Side-chain swaps in a minibinder against a DUF6985 protein

The target is a DUF6985 domain-containing protein from Planctomycetaceae.

Target sequence: MEPIHDDVFGELEFDGSWVRQIDITFFGCLENVELCVKGNDENESIFEEQRQTYLQFLECQSEIVSKTEDAIFKYYQKIVDDYRIQFGKSADERMPQVSEKKDLARLLEVCSVIIPMVLRPGEIAIGFLFECSWDPEHGLGVKLRNGKYEVGTQDLLI

Starting binder sequence: MNRIILKLQLRRYRRYSKDMTDEEREAYRAILESMARNNRPPTESEEEILRSIVRNVFERQAQ

In silico complex, binder last:
């Protein structure tokens, strides 16, 4: 498995996807995570749309992170009461009531950043995989596509 | 795509293995080794075993 050099992504190794390590901060927590640039096999070229997505991510990272955090917070507020009923005595540990998004820091851990194979010219698409304290079986995923943030389980992205 | 799944399952194993039984750890590891060796995602049966183990640990931690 020989690494390639991409002018935008830098050094990538093929490991089911083109991968490298990157640093990203969510909820004030800096993590070193895997960036996965999706591809079918090592003989296929990376799409220009994937490069443009990553360039825009780098340029607008603070805004994209902030909006991702906001989307997760909104999602959390929609589901928290139902999960708390299910958890009973463990609700305060696993799904506390929170008043601001920074309170989610101890509940979530970013795992990966995914850049899908982009299907239309000009399309921007990136995804974020998290583990979460309330759903260890399915985790959490955030998909950003063309300015829209969708939150669900990791199945949204993988 | 199976490498992303394998890496997520390894992360979950690291997170929960302390509270697994010996039988659960053995079963989890066997499935992870099979996925890595065969470069494939878990079968439906294997996936349910992995999820069941994580669910059981999660419930034990909740008491």
């Amino acid at each position: 498995m020989e690494p390639i050099h991409d002018d935008v992504f830098g050094e990538l190794e093929f490991d089911g996807s083109w991968v490298r390590q990157i640093d990203i901060t969510f909820f004030g927590c800096l993590e070193n995570v895997e960036l996965c640039v999706k591809g079918n096999d090592e003989n296929e070229s990376i799409f220009e749309e994937q490069r443009q997505t990553y360039l825009q991510f780098l340029e607008c990272q603070s805004e994209i992170v902030s909006k991702t955090e906001d989307a997760i917070f909104k999602y959390y507020q929609k589901i928290v009461d139902d999960y708390r009923i299910q958890f009973g005595k463990s609700a305060d540990e696993r799904m506390p009531q929170v008043s601001e998004k920074k309170d989610l820091a101890r509940l979530l851990e970013v795992c990966s950043v995914i850049i899908p194979m982009v299907l239309r010219p000009g399309e921007i698409a990136i995804g974020f995989l998290f583990e979460c304290s309330w759903d260890p079986e399915h985790g959490l995923g955030v998909k950003l596509r063309n300015g829209k943030y969708e939150v669900g389980t990791q199945d949204l992205l993988i | 795509m199976n490498r992303i799944i394998l890496k997520l399952q390894l992360r979950r194993y690291r997170r929960y293995s302390k509270d697994m039984t010996d039988e659960e750890r053995e079963a989890y590891r066997a499935i992870l080794e099979s996925m890595a060796r065969n470069n494939r995602p878990p079968t439906e049966s294997e996936e349910e075993i992995l999820r069941s183990i994580v669910r059981n640990v999660f419930e034990r931690q909740a008491q």

All structures and outcomes described here are computed predictions, not laboratory measurements.

The first design applies R3M/L8V/R11E/A62P to the starting binder, the initial baseline. Binder Arg3 and Arg11 form salt bridges with target Asp15 and Glu109, respectively; Leu8 rests against target Cys111, Leu129 and Gln154, and Ala62 grazes target Ser90 and Arg94. The set is predicted to be severely damaging. No reliable binding pose emerges, plausibly because two salt bridges are removed and a negative charge now faces an acidic surface.

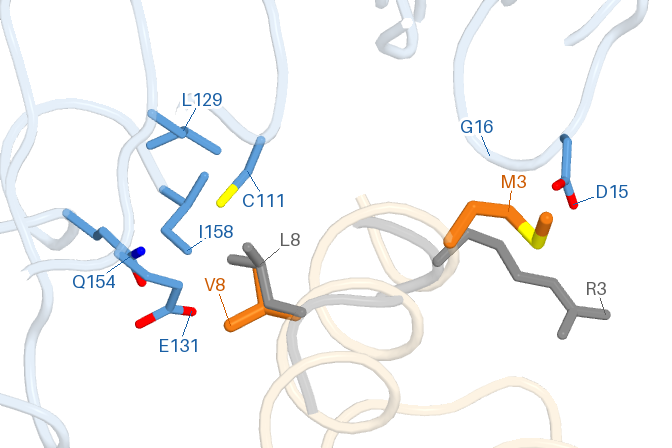
R3M/L8V overlaid on the baseline pose near target Asp15, Cys111 and Leu129, with old side chains gray, new ones orange and target residues blue. Only one of the repeated predictions is pictured each time, with dashes for its possible hydrogen bonds; the discussion ignores those that don't recur across predictions.

In I4A/L8I/Y16V/F58Q, binder Leu8 changes along with Ile4, which touches target Cys36, and Tyr16, which touches target Pro136. Binder Phe58 sits among target Phe87, Arg94, Trp134 and Pro136. This design is predicted to be highly damaging and cannot be placed with confidence. Losing two aromatic rings and shortening Ile4 probably removes too much nonpolar packing.

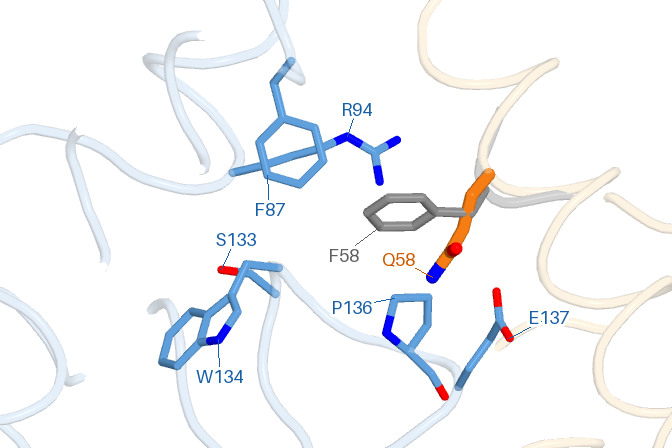
F58Q overlaid on the baseline pose, with target Phe87, Arg94, Trp134 and Pro136.

R12Y/V54I alters binder Val54, which lies against target Pro136, and binder Arg12. That arginine forms a salt bridge with target Glu131 and hydrogen bonds to target Gln154 and the backbone of Pro136 and Glu137. The prediction is that the pair is severely damaging, leaving no dependable pose. A likely cause is that neutral tyrosine cannot reproduce the network made by arginine's charged group.

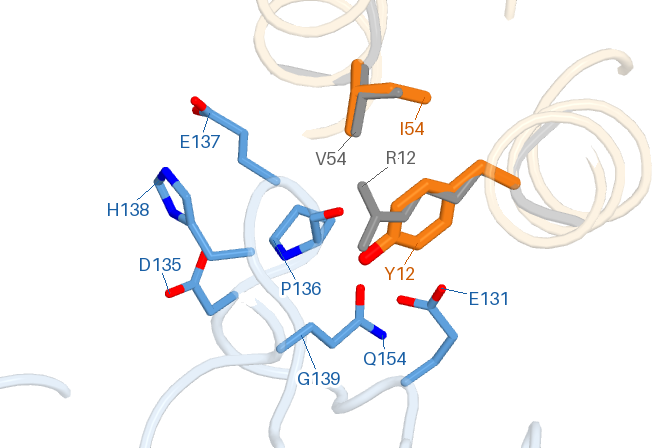
R12Y/V54I overlaid on the baseline pose, near target Glu131, Pro136 and Glu137.

L8F/R15Y replaces binder Leu8, beside target Cys111 and Leu129, and binder Arg15, which pairs with target Glu109. Together the swaps are predicted to be strongly damaging. The binding mode becomes uncertain; crowding by phenylalanine and loss of the charge pair could each contribute.

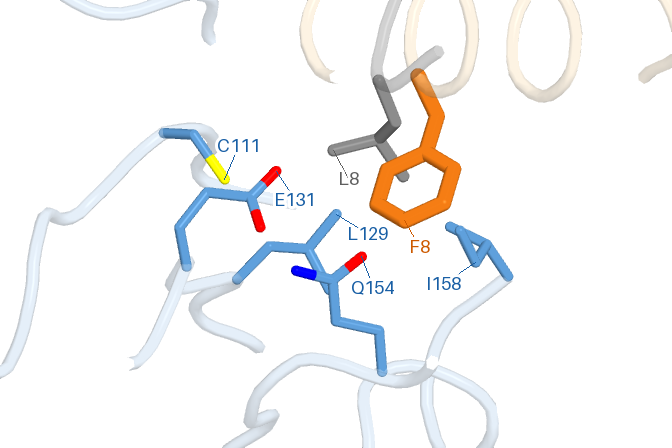
L8F beside target Cys111, Leu129 and Gln154.

I5L/R12Y changes binder Ile5, which only brushes target Ile158, and again binder Arg12, the partner of target Glu131. It is predicted to be severely damaging, with no trustworthy pose. Two designs sharing R12Y now fare alike, which points to a need for the arginine, although neither isolates it.

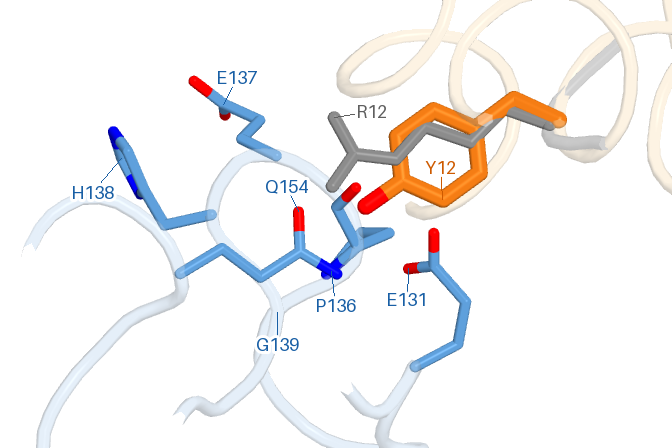
R12Y overlaid on the baseline pose, with target Glu131, Glu137 and Gln154.

R3Y/I5W/V54L/R55N spans the binder's first and third helices. Its Arg3 and Arg55 pair with target Asp15 and Glu137, while its Ile5 and Val54 lie by target Ile158 and Pro136. This combination is predicted to be highly damaging. The complex is poorly defined, perhaps because two salt bridges disappear while bulkier side chains need room.

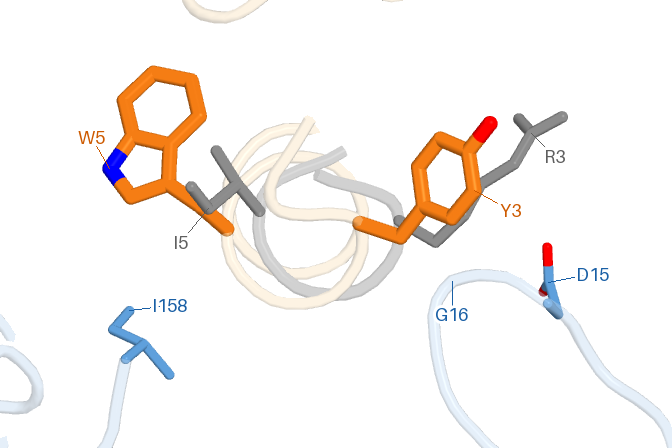
R3Y/I5W near target Asp15, Gly16 and Ile158.

Y16L/A62K exchanges binder Tyr16, on target Pro136, and binder Ala62, at the fringe of target Ser90 and Arg94. The design is predicted to be damaging, though less so than the preceding ones. Binder Lys62 reaches target Phe87 and Ser90, and Val54 adds contact with target Glu137, but the new leucine makes no lasting contact. Binder Phe58 loses its packing with target Trp134 and its backbone hydrogen bond to target Arg94, and binder Arg15 loses its salt bridge. Either swap might unsettle this patch.

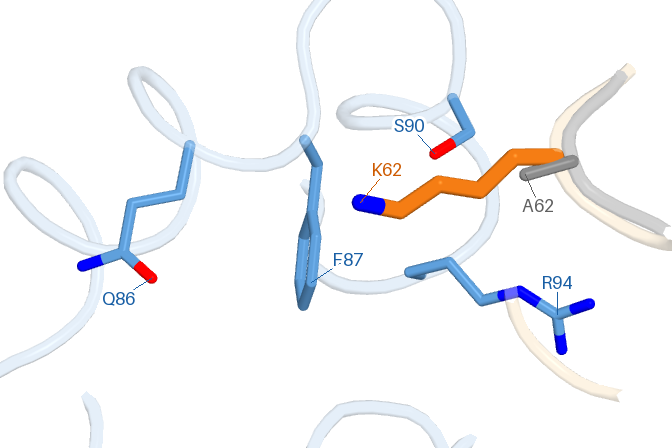
A62K beside target Phe87, Ser90 and Arg94.

K7Q/L8E replaces binder Lys7, which bridges to target Asp15 and Glu34, and binder Leu8, next to target Leu129. The pair is predicted to be severely damaging and yields no convincing complex. A positive charge is lost, and the new glutamate is probably ill suited to a partly nonpolar site near target Glu131.

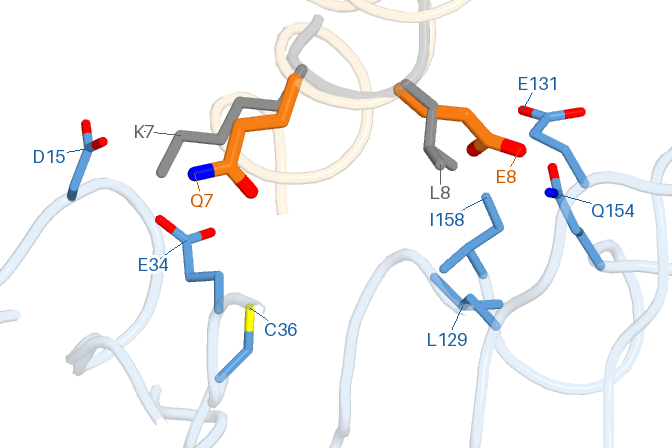
K7Q/L8E overlaid on the baseline pose, near target Asp15, Glu34, Leu129 and Glu131.

N2Y/Y16F changes binder Asn2, which has no persistent target contact, and binder Tyr16, against target Pro136. The design is predicted to be advantageous and becomes the baseline. Binder Phe16 keeps the proline contact, Tyr2 remains unengaged, and Arg15 shifts from target Glu109 to target Glu131 and the Cys132 backbone. Aromatic rings pack well against proline, which may explain why phenylalanine holds a contact that leucine loses. The gain cannot be assigned to either swap alone.

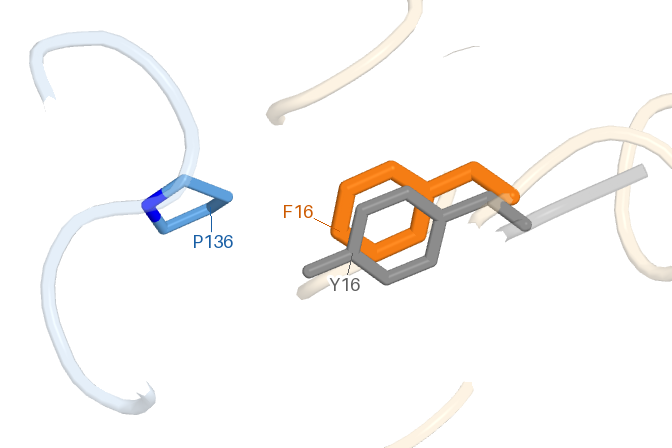
Y16F beside target Pro136.

Next comes L8N/L10E/N39R/V54I. In the new baseline, binder Leu8 touches target Cys111 and Leu129, and Val54 touches target Pro136 and Glu137; binder Leu10 and Asn39 make no steady contact. These swaps are predicted to be advantageous, and all are carried forward. Binder Asn8 hydrogen bonds to target Gln154, Ile54 stays on target Pro136, Arg39 grazes target Asp15, and Glu10 stays clear of the target. Binder Tyr2 now lies against target Asp15 and Gly16 and hydrogen bonds to the aspartate, while binder Lys7 loses its bridge there and Arg3 leaves target Gly16. The new hydrogen bonds may account for the gain. The result also suggests that R12Y was the harmful part of R12Y/V54I.

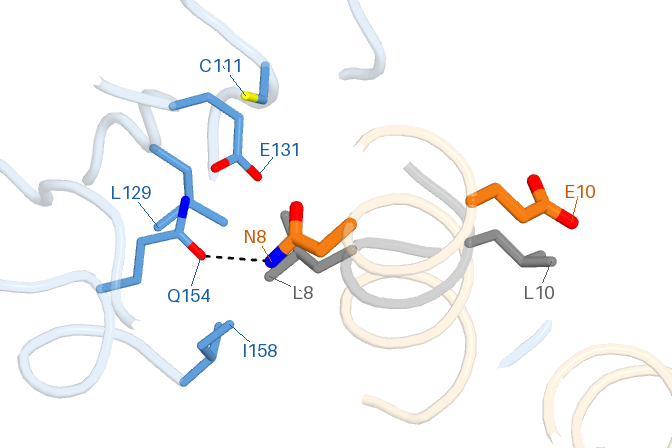
L8N/L10E with target Cys111, Leu129 and Gln154.

I4A/A62G acts on binder Ile4, now nestled among target Cys36, Ile114 and Ile158, and binder Ala62, still skimming target Ser90 and Arg94. It is predicted to be strongly damaging. No pose is reliable, most plausibly because alanine cannot fill the hydrophobic site that isoleucine occupies.

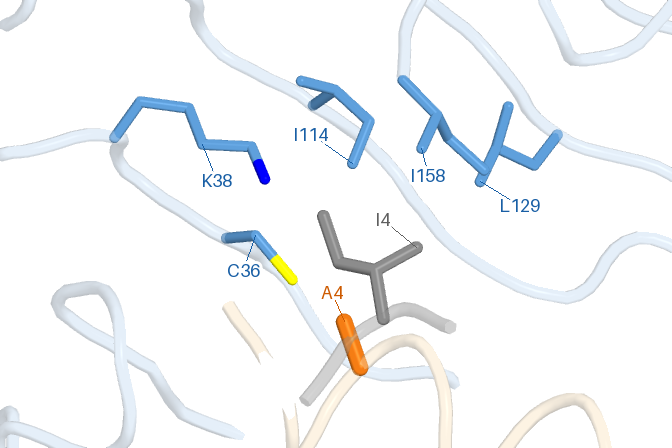
I4A among target Cys36, Ile114 and Ile158.

Y2L/N8A/R15Y/Q63Y replaces binder Tyr2, Asn8 and Arg15, which hydrogen bond to target Asp15, Gln154 and the Cys132 backbone, respectively, along with the binder's unengaged Gln63. The set is predicted to be severely damaging, and the binder's placement becomes uncertain. Disrupting several polar contacts at once is a reasonable explanation.

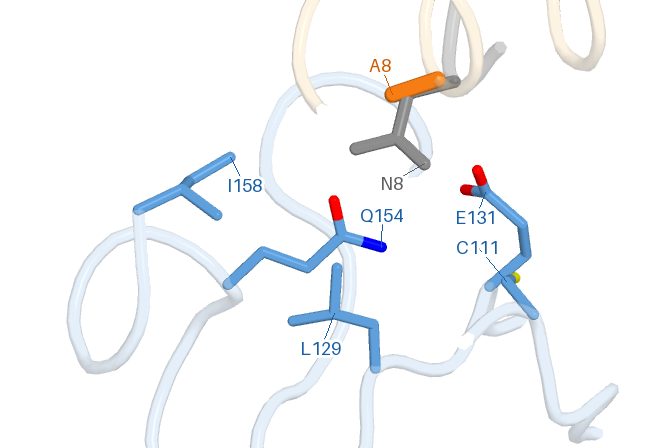
N8A near target Cys111, Leu129 and Gln154.

I4A/P41N revisits binder Ile4, against target Cys36, Ile114 and Ile158, and changes binder Pro41, a loop residue with no stable target contact. The pair is predicted to be damaging, though a pose survives. Binder Ala4 only skims the hydrophobic site, Ile5 settles against target Ile158, and Arg11 trades its salt bridge with target Glu131 for one with Glu109. The thinner packing supports a need for bulk at binder position 4.

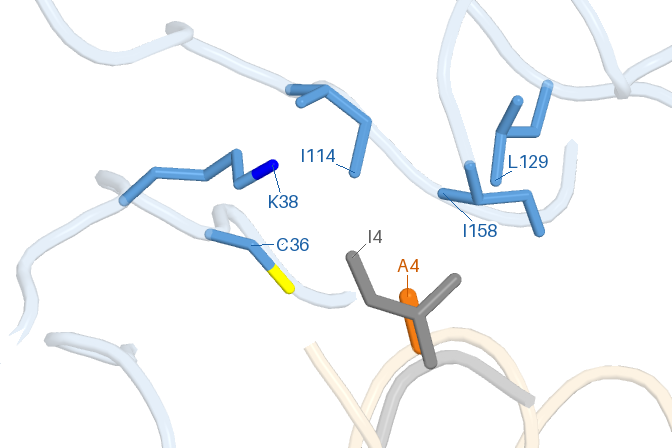
I4A with target Cys36, Ile114, Leu129 and Ile158.

In M1Q/Y2E/R11Y/R51N, the binder gives up Met1 on target Ile158, Tyr2 on target Asp15 and Gly16, Arg11 on target Cys111 and Glu131, and Arg51 on target Glu137. The design is predicted to be highly damaging and has no well-defined pose. Removing two arginines and putting glutamate beside an aspartate probably spoils the charge match.

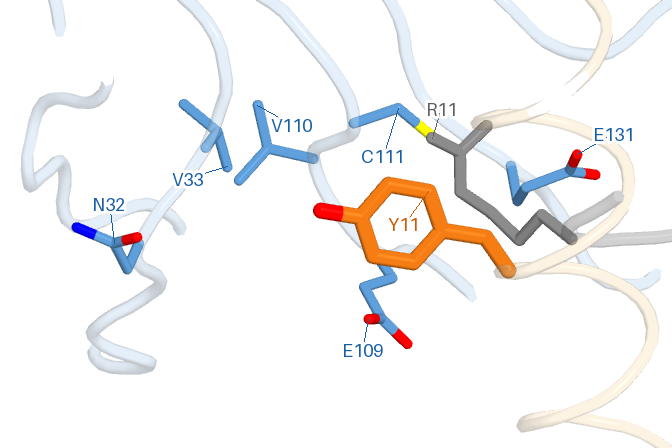
R11Y near target Glu109, Cys111 and Glu131.

R3N/F16I/R51N/I54H alters binder Arg3, which now pairs with target Asp15 and Glu34 and leans on target Val19. It also replaces binder Arg51, by target Glu137, and binder Phe16 and Ile54, both on target Pro136. These swaps are predicted to be severely damaging. No confident placement results, possibly reflecting both lost salt bridges and poorer packing around the proline.

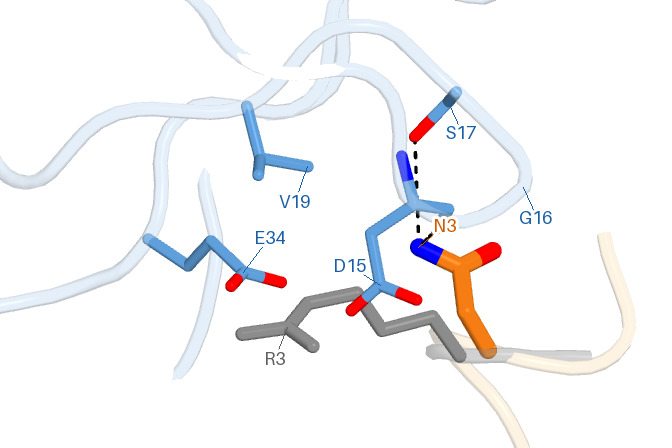
R3N beside target Asp15, Val19 and Glu34.

R11K/I49T/N56E/A62G changes binder Arg11, which contacts target Cys111 and pairs with target Glu131, plus the binder's peripheral Ala62 and unengaged Ile49 and Asn56. The set is predicted to be tolerated, with essentially no change, and the baseline stays. Binder Lys11 keeps the packing and forms a salt bridge with target Glu109, while binder Arg51 gains one with target Asp155. Either positive side chain thus seems workable at position 11. Binder Gly62 remains marginal, which suggests that I4A drives the loss in I4A/A62G, although the contacts do not explain why that pair fares worse than I4A/P41N.

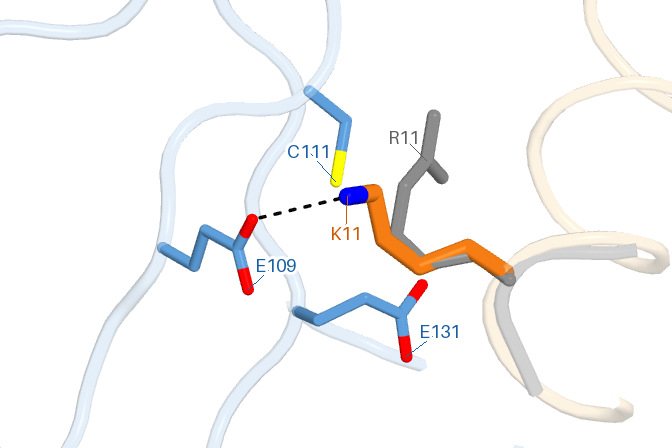
R11K beside target Glu109, Cys111 and Glu131.

The best design overall carries N2Y/L8N/L10E/Y16F/N39R/V54I. Relative to the start, this combination is predicted to be strongly advantageous, and its interface is modelled with confidence.

Final binder sequence: MYRIILKNQERRYRRFSKDMTDEEREAYRAILESMARNRRPPTESEEEILRSIIRNVFERQAQ

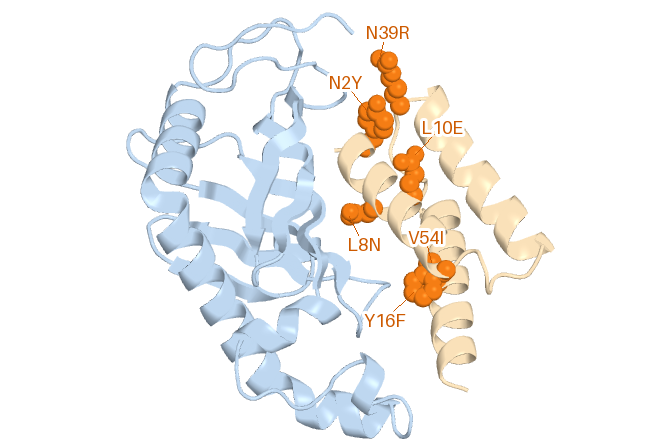
The final complex, with the target pale blue, the binder pale orange and side chains that differ from the start as orange spheres.

Against this target, the predictions favor a positively charged binder face with nonpolar anchors, although every design combines swaps and individual roles are inferred. Binder Arg3 serves target Asp15 and Glu34, Arg55 serves target Glu137, and arginine or lysine at position 11 serves target Glu131 or Glu109. Binder Arg12 appears central, linking target Glu131, Gln154 and the backbone of Pro136 and Glu137, while binder Arg15 reaches the backbone of target Cys132. Binder Tyr2 and Asn8 add hydrogen bonds to target Asp15 and Gln154.

For packing, the predictions favor binder Ile4 against target Cys36, Ile114 and Ile158, an aromatic ring at position 16 and isoleucine or valine at 54 around target Pro136, and binder Phe58 beside target Phe87 and Trp134. They disfavor designs that shrink these anchors, exchange interface arginines for tyrosine or other neutral residues, or put glutamate at binder positions 2, 8 or 11, close to the target's own acidic side chains.